# A helical minibinder on a putative zinc-finger domain: notes by interface region

## The surface being covered

The target was a putative zinc-finger domain-containing protein from an Acidobacteriota bacterium, and the sequence used may be only one domain of it. The binder covered a mostly helical surface. Its helices 1 and 2 lay along target residues Val59 to Cys79, a stretch that mixed greasy side chains (Leu67, Met68, Leu71) with lysines (Lys74, Lys78). Its helices 3 and 4 faced the target's Asn12, Leu15, Ile40, Thr43 and Ile48. Target residues Val50, Tyr51 and Met54 sat near the start of helix 1.

Every structure and every outcome here was computed; none was measured in a laboratory.

Target sequence: MLTCKEFLQELNEYLDETIDAGLRKQLETHITECPNCWVIFDTSKKTIQVYKGMEPQSVPKDVEERLMLALQKKMAAKCGKVKT

Starting binder sequence: SNIIILFLLALERALDFLDENHGDESAEDKADFFEDVVDEADDILSELRSPEMIRGRRTVRDFAMALVRMLRSGVSARDAARLVRRVRRRLLNQ

Predicted structure:
Amino acid sequence: MLTCKEFLQELNEYLDETIDAGLRKQLETHITECPNCWVIFDTSKKTIQVYKGMEPQSVPKDVEERLMLALQKKMAAKCGKVKT
Amino acid sequence: SNIIILFLLALERALDFLDENHGDESAEDKADFFEDVVDEADDILSELRSPEMIRGRRTVRDFAMALVRMLRSGVSARDAARLVRRVRRRLLNQ
């Protein structure tokens, strides 16, 4: 049986359509036994499907900038113990 | 950028940051940081109210929260980042 680590590693090949049939069956079996892995599998496919169905729209630039700044601040705060 | 792409990029950067700088921290500490990033990104992006944007944001948030639980269980930030990167690249290659 696949571990969650092995599932994540092999899911990449599944999404790239390079996975062989035996490994695909093992992934599908693992999903029935692991709720978190099922959610990852389901939401990754759903993300692709939703994206394909969206009209070309951009997030407003001010929202994008606030998001990236907020991320930058969180990373800086986590490194706040950096010696200077 | 599309809301899905932007959210995934924020996730990827946070996971790469953990892998590069904090790989030896406890699984719980890494998961807590990533969850905080997910919550902040979701909050900022939630001001975009169109049905498509709401659906896209919720889908990525559900994906991200499953990754939070996987990090908390001991999955590495590197493995999580690789998955996020692969999903984002697949979207860009259609």

## Helices 3 and 4 beside the target's Ile40 to Ile48

The first variant changed phenylalanine 63 to histidine and valine 87 to leucine. Phe63, on binder helix 3, had rested against the target's Ile40, Thr43 and Ser44, while Val87, on helix 4, only grazed Ser44. The pair brought a predicted gain, and both swaps were carried forward into the current lead. His63 kept Ile40 and Thr43 and added a hydrogen bond to Thr43; Leu87 reached Thr47 and Ile48. A polar aromatic ring probably suited the mix of threonine and isoleucine, and the larger leucine offered more greasy surface, but the two effects were not separated.

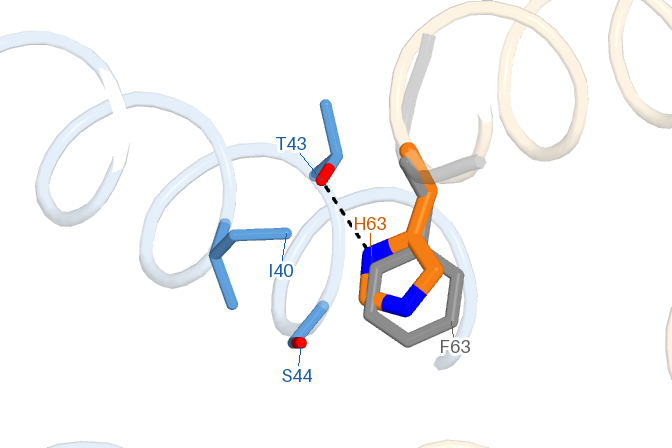
Phenylalanine 63 to histidine, with the old side chain in gray, the new one in orange and target residues Ile40, Thr43 and Ser44 in blue. Only one of the repeated predictions is pictured each time, with dashes for its possible hydrogen bonds; some don't hold up in repeat predictions, and the text doesn't count them.

## Helix 1, the loop after it, and helix 4

The next variant changed isoleucine 5 to arginine and histidine 22 to tryptophan. Ile5, on helix 1, had nestled against the target's Tyr51, and His22, in the following loop, against Lys78. The result was a predicted loss, so the current lead stood. Arg5 still met Tyr51 and hydrogen-bonded to it, and Trp22 still met Lys78, but binder Glu25 lost its salt bridge with Lys78. That lost charge pair may have contributed.

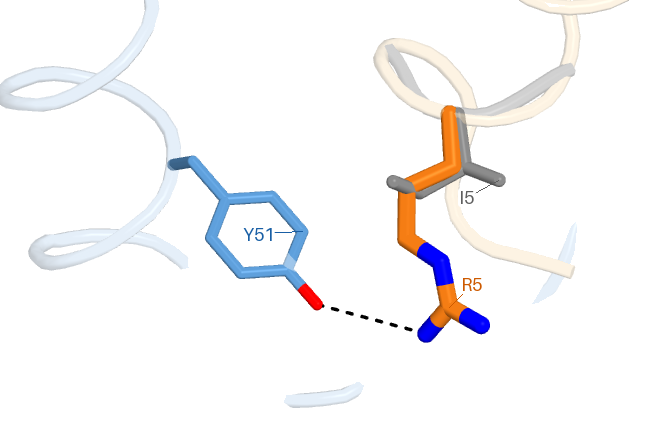
Isoleucine 5 to arginine, shown with target residue Tyr51.

Leucine 9 to alanine was then paired with leucine 87 to arginine. Leu9 had touched the target's Met68, and Leu87 had touched Thr47 and Ile48. Prediction put this variant level with the current lead, which was kept. Ala9 held no steady contact. Arg87 kept Ile48, hydrogen-bonded to Asn12 and formed a salt bridge with Asp16. The new polar contacts may have offset the lost greasy ones.

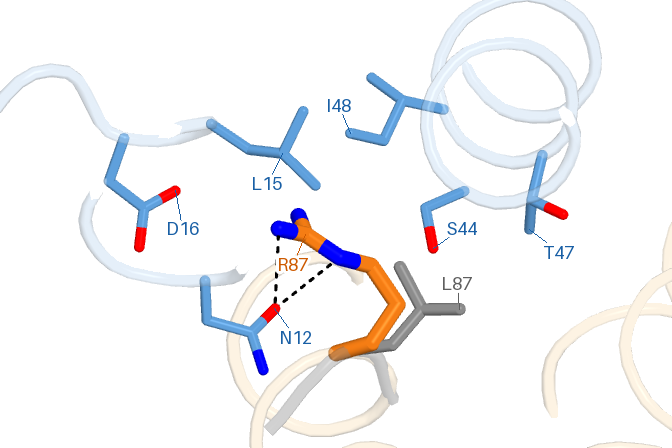
Leucine 87 to arginine, shown with target residues Asn12, Leu15, Asp16, Ser44, Thr47 and Ile48.

Another variant joined alanine 10 to methionine with arginine 90 to leucine. Ala10 had made only slight contact with the target's Leu67, Met68 and Leu71. Arg90, on helix 4, had hydrogen-bonded to Asn12 and to its backbone, paired with Asp16 and lain against Ile48. A predicted loss followed, and neither swap was kept. Met10 filled in against Leu67 and Leu71, while Leu90 touched Leu15 and Ile48. Leucine, being uncharged, could not replace the pairing with Asp16, a likely part of the cost.

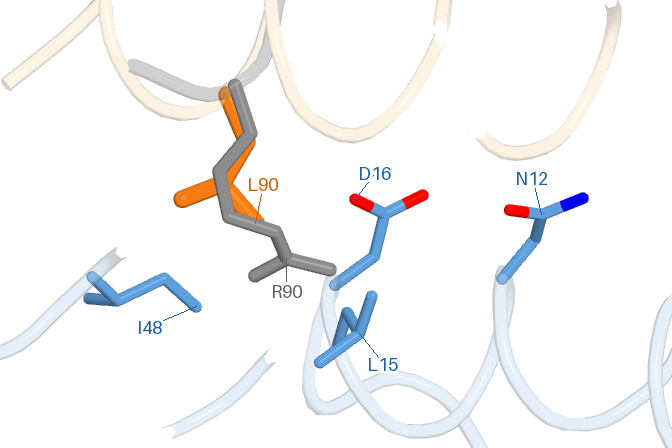
Arginine 90 to leucine, shown with target residues Asn12, Leu15, Asp16 and Ile48.

## Helices 1 and 2, and the start of helix 3

Leucine 6 to alanine came together with phenylalanine 33 to glutamine. Leu6 had sat among the target's Val59, Glu64, Leu67 and Met68; Phe33, on helix 2, had covered Lys74, Met75 and Lys78. The variant fell behind the current lead, a predicted loss. Ala6 made only weak contact with the same four residues, and Gln33 kept Lys78 alone. Less greasy surface at both sites is the plain inference.

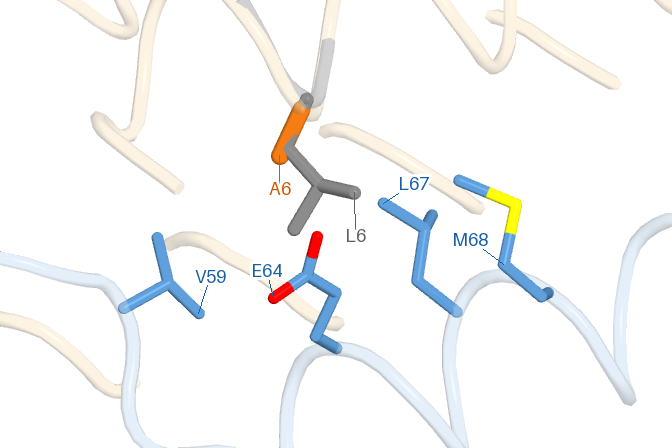
Leucine 6 to alanine, shown with target residues Val59, Glu64, Leu67 and Met68.

Isoleucine 4 to threonine was tried with glutamate 52 to lysine. Ile4 had touched the target's Val50, Tyr51 and Met54. Glu52, at the start of helix 3, had met Met54 and hydrogen-bonded to the backbone of Glu55, although its negative charge lay close to that of Glu55. No real predicted change resulted, and the current lead remained. Thr4 made only faint contacts, whereas Lys52 met Gly53 and Met54 and hydrogen-bonded to the backbone of Gly53. Relief from the like charges may have balanced the weaker contact at position 4.

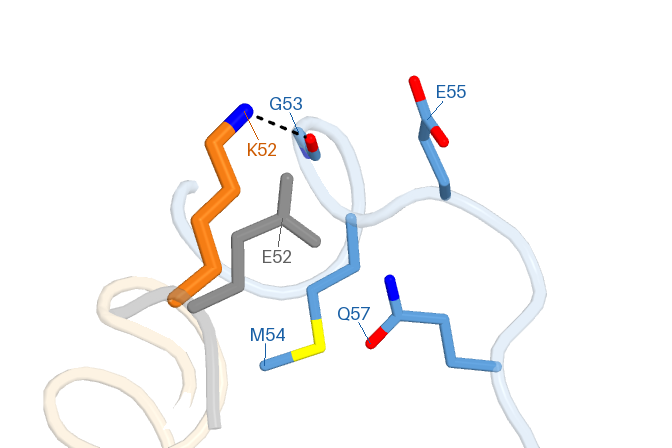
Glutamate 52 to lysine, shown with target residues Gly53, Met54, Glu55 and Gln57.

Phenylalanine 33 to glutamine returned, this time beside arginine 69 to serine. Phe33 had the same three target partners as before, and Arg69, on helix 3, had hydrogen-bonded to the target's Asn36. This was again a predicted loss. Gln33 once more kept only Lys78, and Ser69 hardly reached Asn36. Both new side chains were smaller or less greasy than the ones they replaced, and either could have carried the cost.

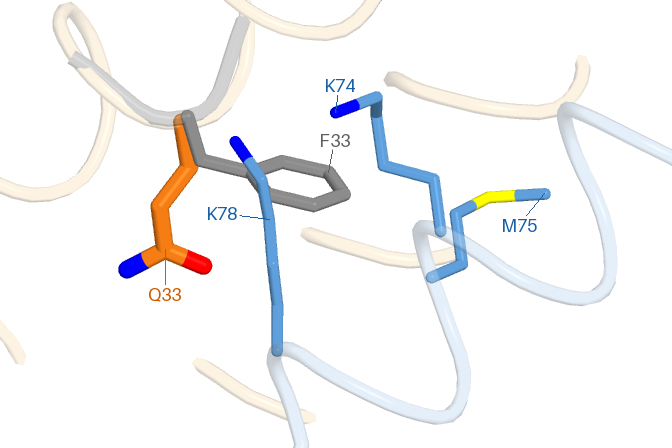
Phenylalanine 33 to glutamine, shown with target residues Lys74, Met75 and Lys78.

Glutamate 52 to alanine was combined with arginine 90 to isoleucine. In the current lead, Glu52 touched the target's Met54 and the backbone of Glu55, and Arg90 held Asn12 and Asp16. The prediction worsened, so both original residues stayed. Ala52 had little left against Met54; Ile90 touched Leu15, Asp16 and Ile48 but made no hydrogen bond or salt bridge. Losing the positive charge beside Asp16 is a likely factor, as it was with leucine.

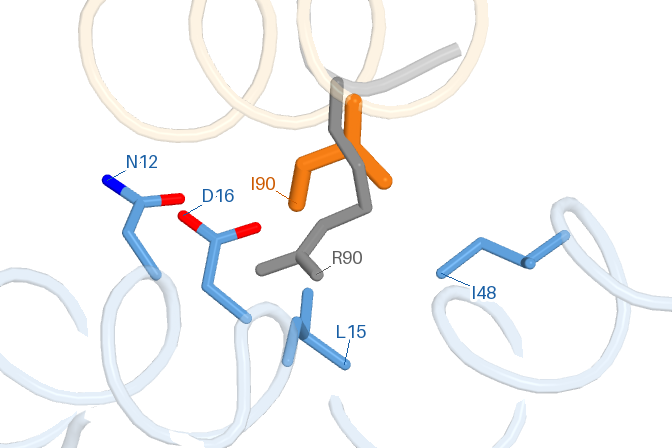
Arginine 90 to isoleucine, shown with target residues Asn12, Leu15, Asp16 and Ile48.

Histidine 22 to phenylalanine was paired with glutamate 52 to serine. His22 had touched the target's Lys78, and Glu52 had its usual contacts with Met54 and Glu55. The variant was predicted to match the current lead, which was not replaced. Phe22 met both Lys78 and Cys79, and Ser52 kept Met54. Serine gave up a hydrogen bond along with an unfavorable like charge, and the two may have roughly cancelled.

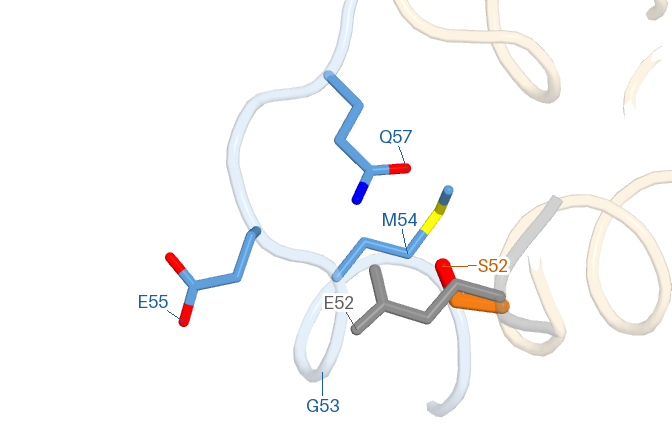
Glutamate 52 to serine, shown with target residues Gly53, Met54, Glu55 and Gln57.

## Greasy contacts of helices 1 to 3, and the arginine of helix 4

Isoleucine 3 to leucine accompanied isoleucine 44 to methionine. Ile3 had leaned on the target's Val59, and Ile44, on helix 2, on Leu67. Predicted standing was essentially unchanged, and the swaps were not carried forward. Leu3 had only slight contact with Val59, while Met44 spread over Arg66, Leu67 and Ala70. Both swaps exchanged one greasy side chain for another, which fits the small effect.

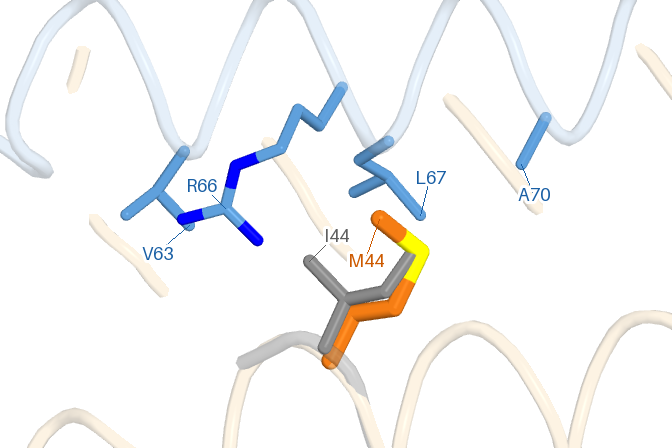
Isoleucine 44 to methionine, shown with target residues Val63, Arg66, Leu67 and Ala70.

Methionine 53 to aspartate and leucine 67 to phenylalanine, both on binder helix 3, were tested together. Met53 had touched the target's Gln57, and binder Leu67 had touched Ile40. There was no clear predicted gain or loss, and the current lead held its place. Asp53 made only marginal contact with Met54 and Gln57; Phe67 met Leu8 as well as Ile40. The larger greasy ring may have made up for what position 53 lost.

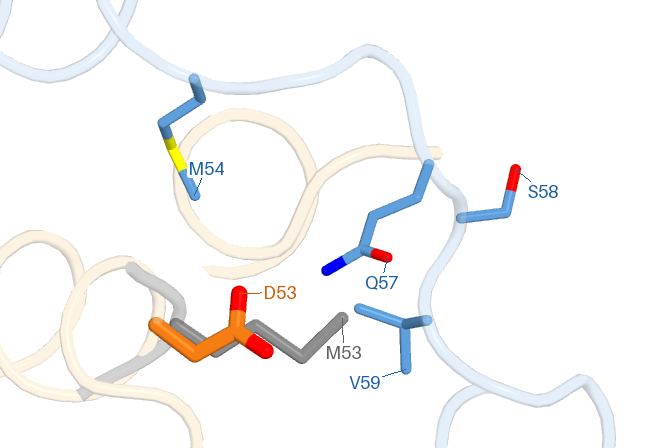
Methionine 53 to aspartate, shown with target residues Met54, Gln57, Ser58 and Val59.

Arginine 13 to tyrosine was joined by leucine 45 to lysine. Arg13, on helix 1, had lain on the target's Leu71, and Leu45, on helix 2, on target Leu67. Together they gave a predicted loss. Tyr13 moved to Met75, Lys45 found no steady partner, and binder Leu6 and Leu9 both lost Met68. A charged lysine was probably a poor match for the greasy surface around target Leu67.

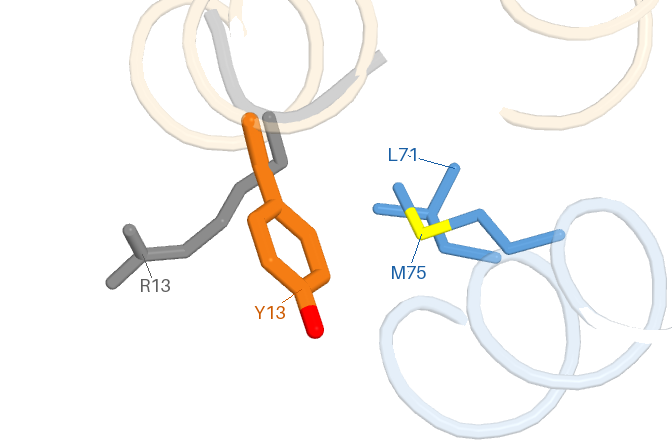
Arginine 13 to tyrosine, shown with target residues Leu71 and Met75.

Isoleucine 44 to arginine was set beside arginine 90 to glutamate. Ile44 had touched target Leu67, and Arg90 had hydrogen-bonded to Asn12 and paired with Asp16. The current lead again came out ahead, making this a predicted loss. Arg44 kept Leu67 but brought its charge close to the target's Arg66, while Glu90 had only faint contact with Ile48. Unfavorable charge at both sites offers a simple explanation: positive near Arg66, negative where Asp16 had been paired.

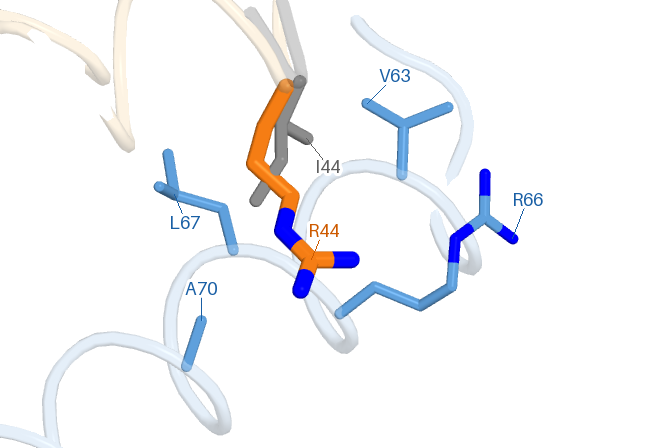
Isoleucine 44 to arginine, shown with target residues Val63, Arg66, Leu67 and Ala70.

## The ends of helix 3, helix 1 and helix 4

Glutamate 52 and methionine 53 were both changed to tryptophan. Glu52 had touched the target's Met54 and Glu55, and Met53 had touched Gln57. A predicted loss was the outcome. Trp52 covered Gly53, Met54 and Glu55, but Trp53 held nothing steadily. Nearby, binder Ile4 lost Val50 and Tyr51, and binder Arg55 lost Val50. The bulk of two adjacent tryptophans may have disturbed these neighbors.

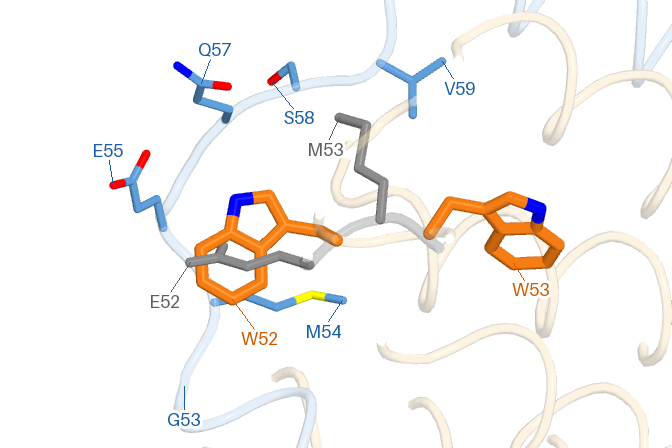
Glutamate 52 and methionine 53 to tryptophan, shown with target residues Gly53, Met54, Glu55, Gln57, Ser58 and Val59.

Isoleucine 5 to alanine was paired with alanine 14 to valine, both on helix 1. Ile5 had rested on the target's Tyr51, and Ala14 had only skimmed Leu71. The combination ranked lower, a predicted loss, and was dropped. Ala5 had no steady contact; Val14 gained Leu71, but Arg13 lost it. The small alanine probably left Tyr51 less well covered.

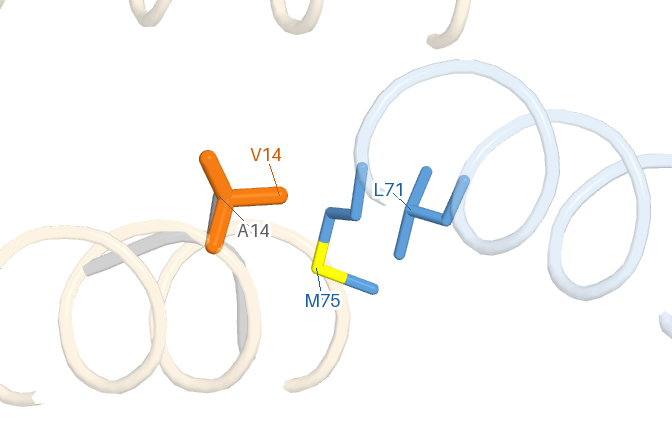
Alanine 14 to valine, shown with target residues Leu71 and Met75.

Serine 1 to threonine came with phenylalanine 33 to leucine. Ser1 had shared a backbone-to-backbone hydrogen bond with the target's Val59, and Phe33 had covered Lys74, Met75 and Lys78. Despite new bonds at the chain start, this was a predicted loss. Thr1 kept Val59 and added hydrogen bonds to Ser58 and Glu64, whereas Leu33 kept only Lys78. Leucine is greasy but smaller than phenylalanine and not aromatic, which may be why it covered less.

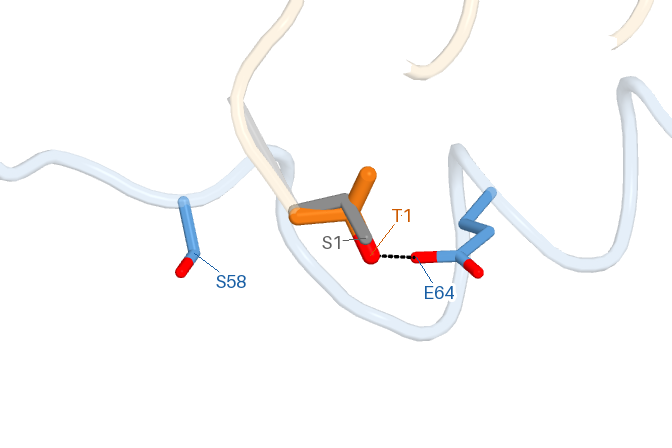
Serine 1 to threonine, shown with target residues Ser58 and Glu64.

Glutamate 52 to serine was tried again, now with leucine 83 to asparagine on helix 4. Glu52 had its familiar contacts with the target's Met54 and Glu55, and Leu83 had touched Leu11. This variant was a predicted gain over the current lead, and both swaps were carried forward. Ser52 kept Met54, Asn83 touched Leu8, and binder Ala10 picked up target Leu67. These modest contact changes did not clearly explain the gain. Serine 52 had made no difference beside phenylalanine 22, and asparagine 83 was never tested without it, so credit belongs to the pair.

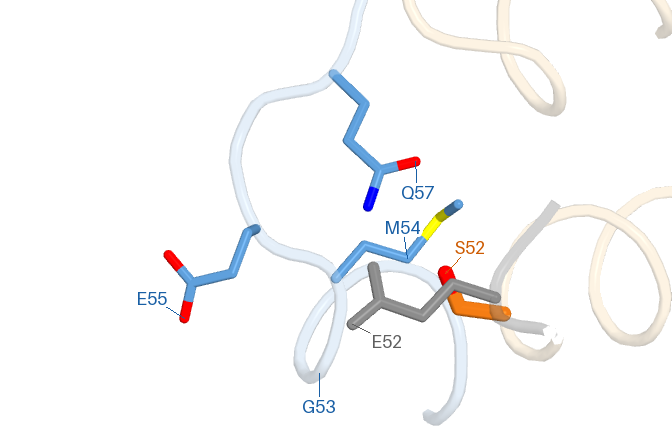
Glutamate 52 to serine, shown with target residues Gly53, Met54, Glu55 and Gln57.

## The overall best design

The overall best design carried four swaps: histidine 63, leucine 87, serine 52 and asparagine 83. Against the starting binder it showed a large predicted gain.

Final binder sequence: SNIIILFLLALERALDFLDENHGDESAEDKADFFEDVVDEADDILSELRSPSMIRGRRTVRDHAMALVRMLRSGVSARDAARNVRRLRRRLLNQ

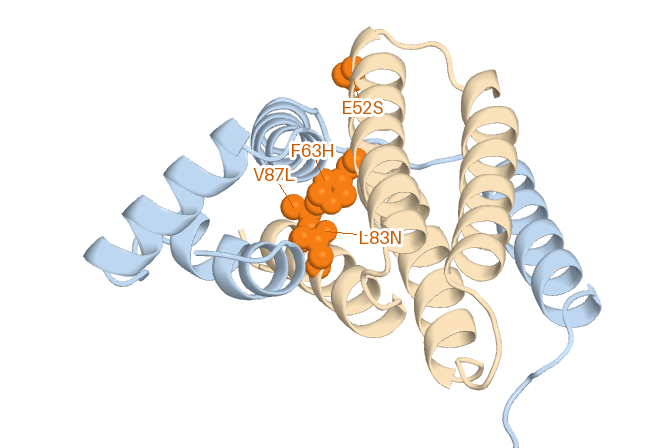
The whole final complex, with the target in pale blue, the binder in pale orange and the side chains that differ from the start as orange spheres.

## What this target wants from a binder

The predictions favored a greasy face on helices 1 and 2. Leucine 6, leucine 45 and isoleucine 5 met target Val59, Leu67, Met68 and Tyr51, and variants that replaced them fell, though always with a second swap present. Position 44 accepted methionine but did worse in the variant that put arginine near the target's Arg66. At position 33 they favored phenylalanine over Lys74, Met75 and Lys78: glutamine and leucine both appeared only in losing pairs.

On helix 4, arginine 90 looked important beside Asn12 and Asp16. Leucine, isoleucine and glutamate there all came with losses, each alongside a different partner, so a positive, hydrogen-bonding side chain is the safer choice. Leucine 87 and histidine 63 suited the Ile40 to Ile48 stretch as a pair.

Position 52 did not need glutamate. Serine was neutral in one pair and part of a gain in another, and lysine was neutral; alanine and tryptophan appeared in losses whose cause was not isolated. The things to avoid, as the predictions have it, are shrinking the greasy contacts, placing a charge where it meets its like, and giving up the positive charge beside Asp16.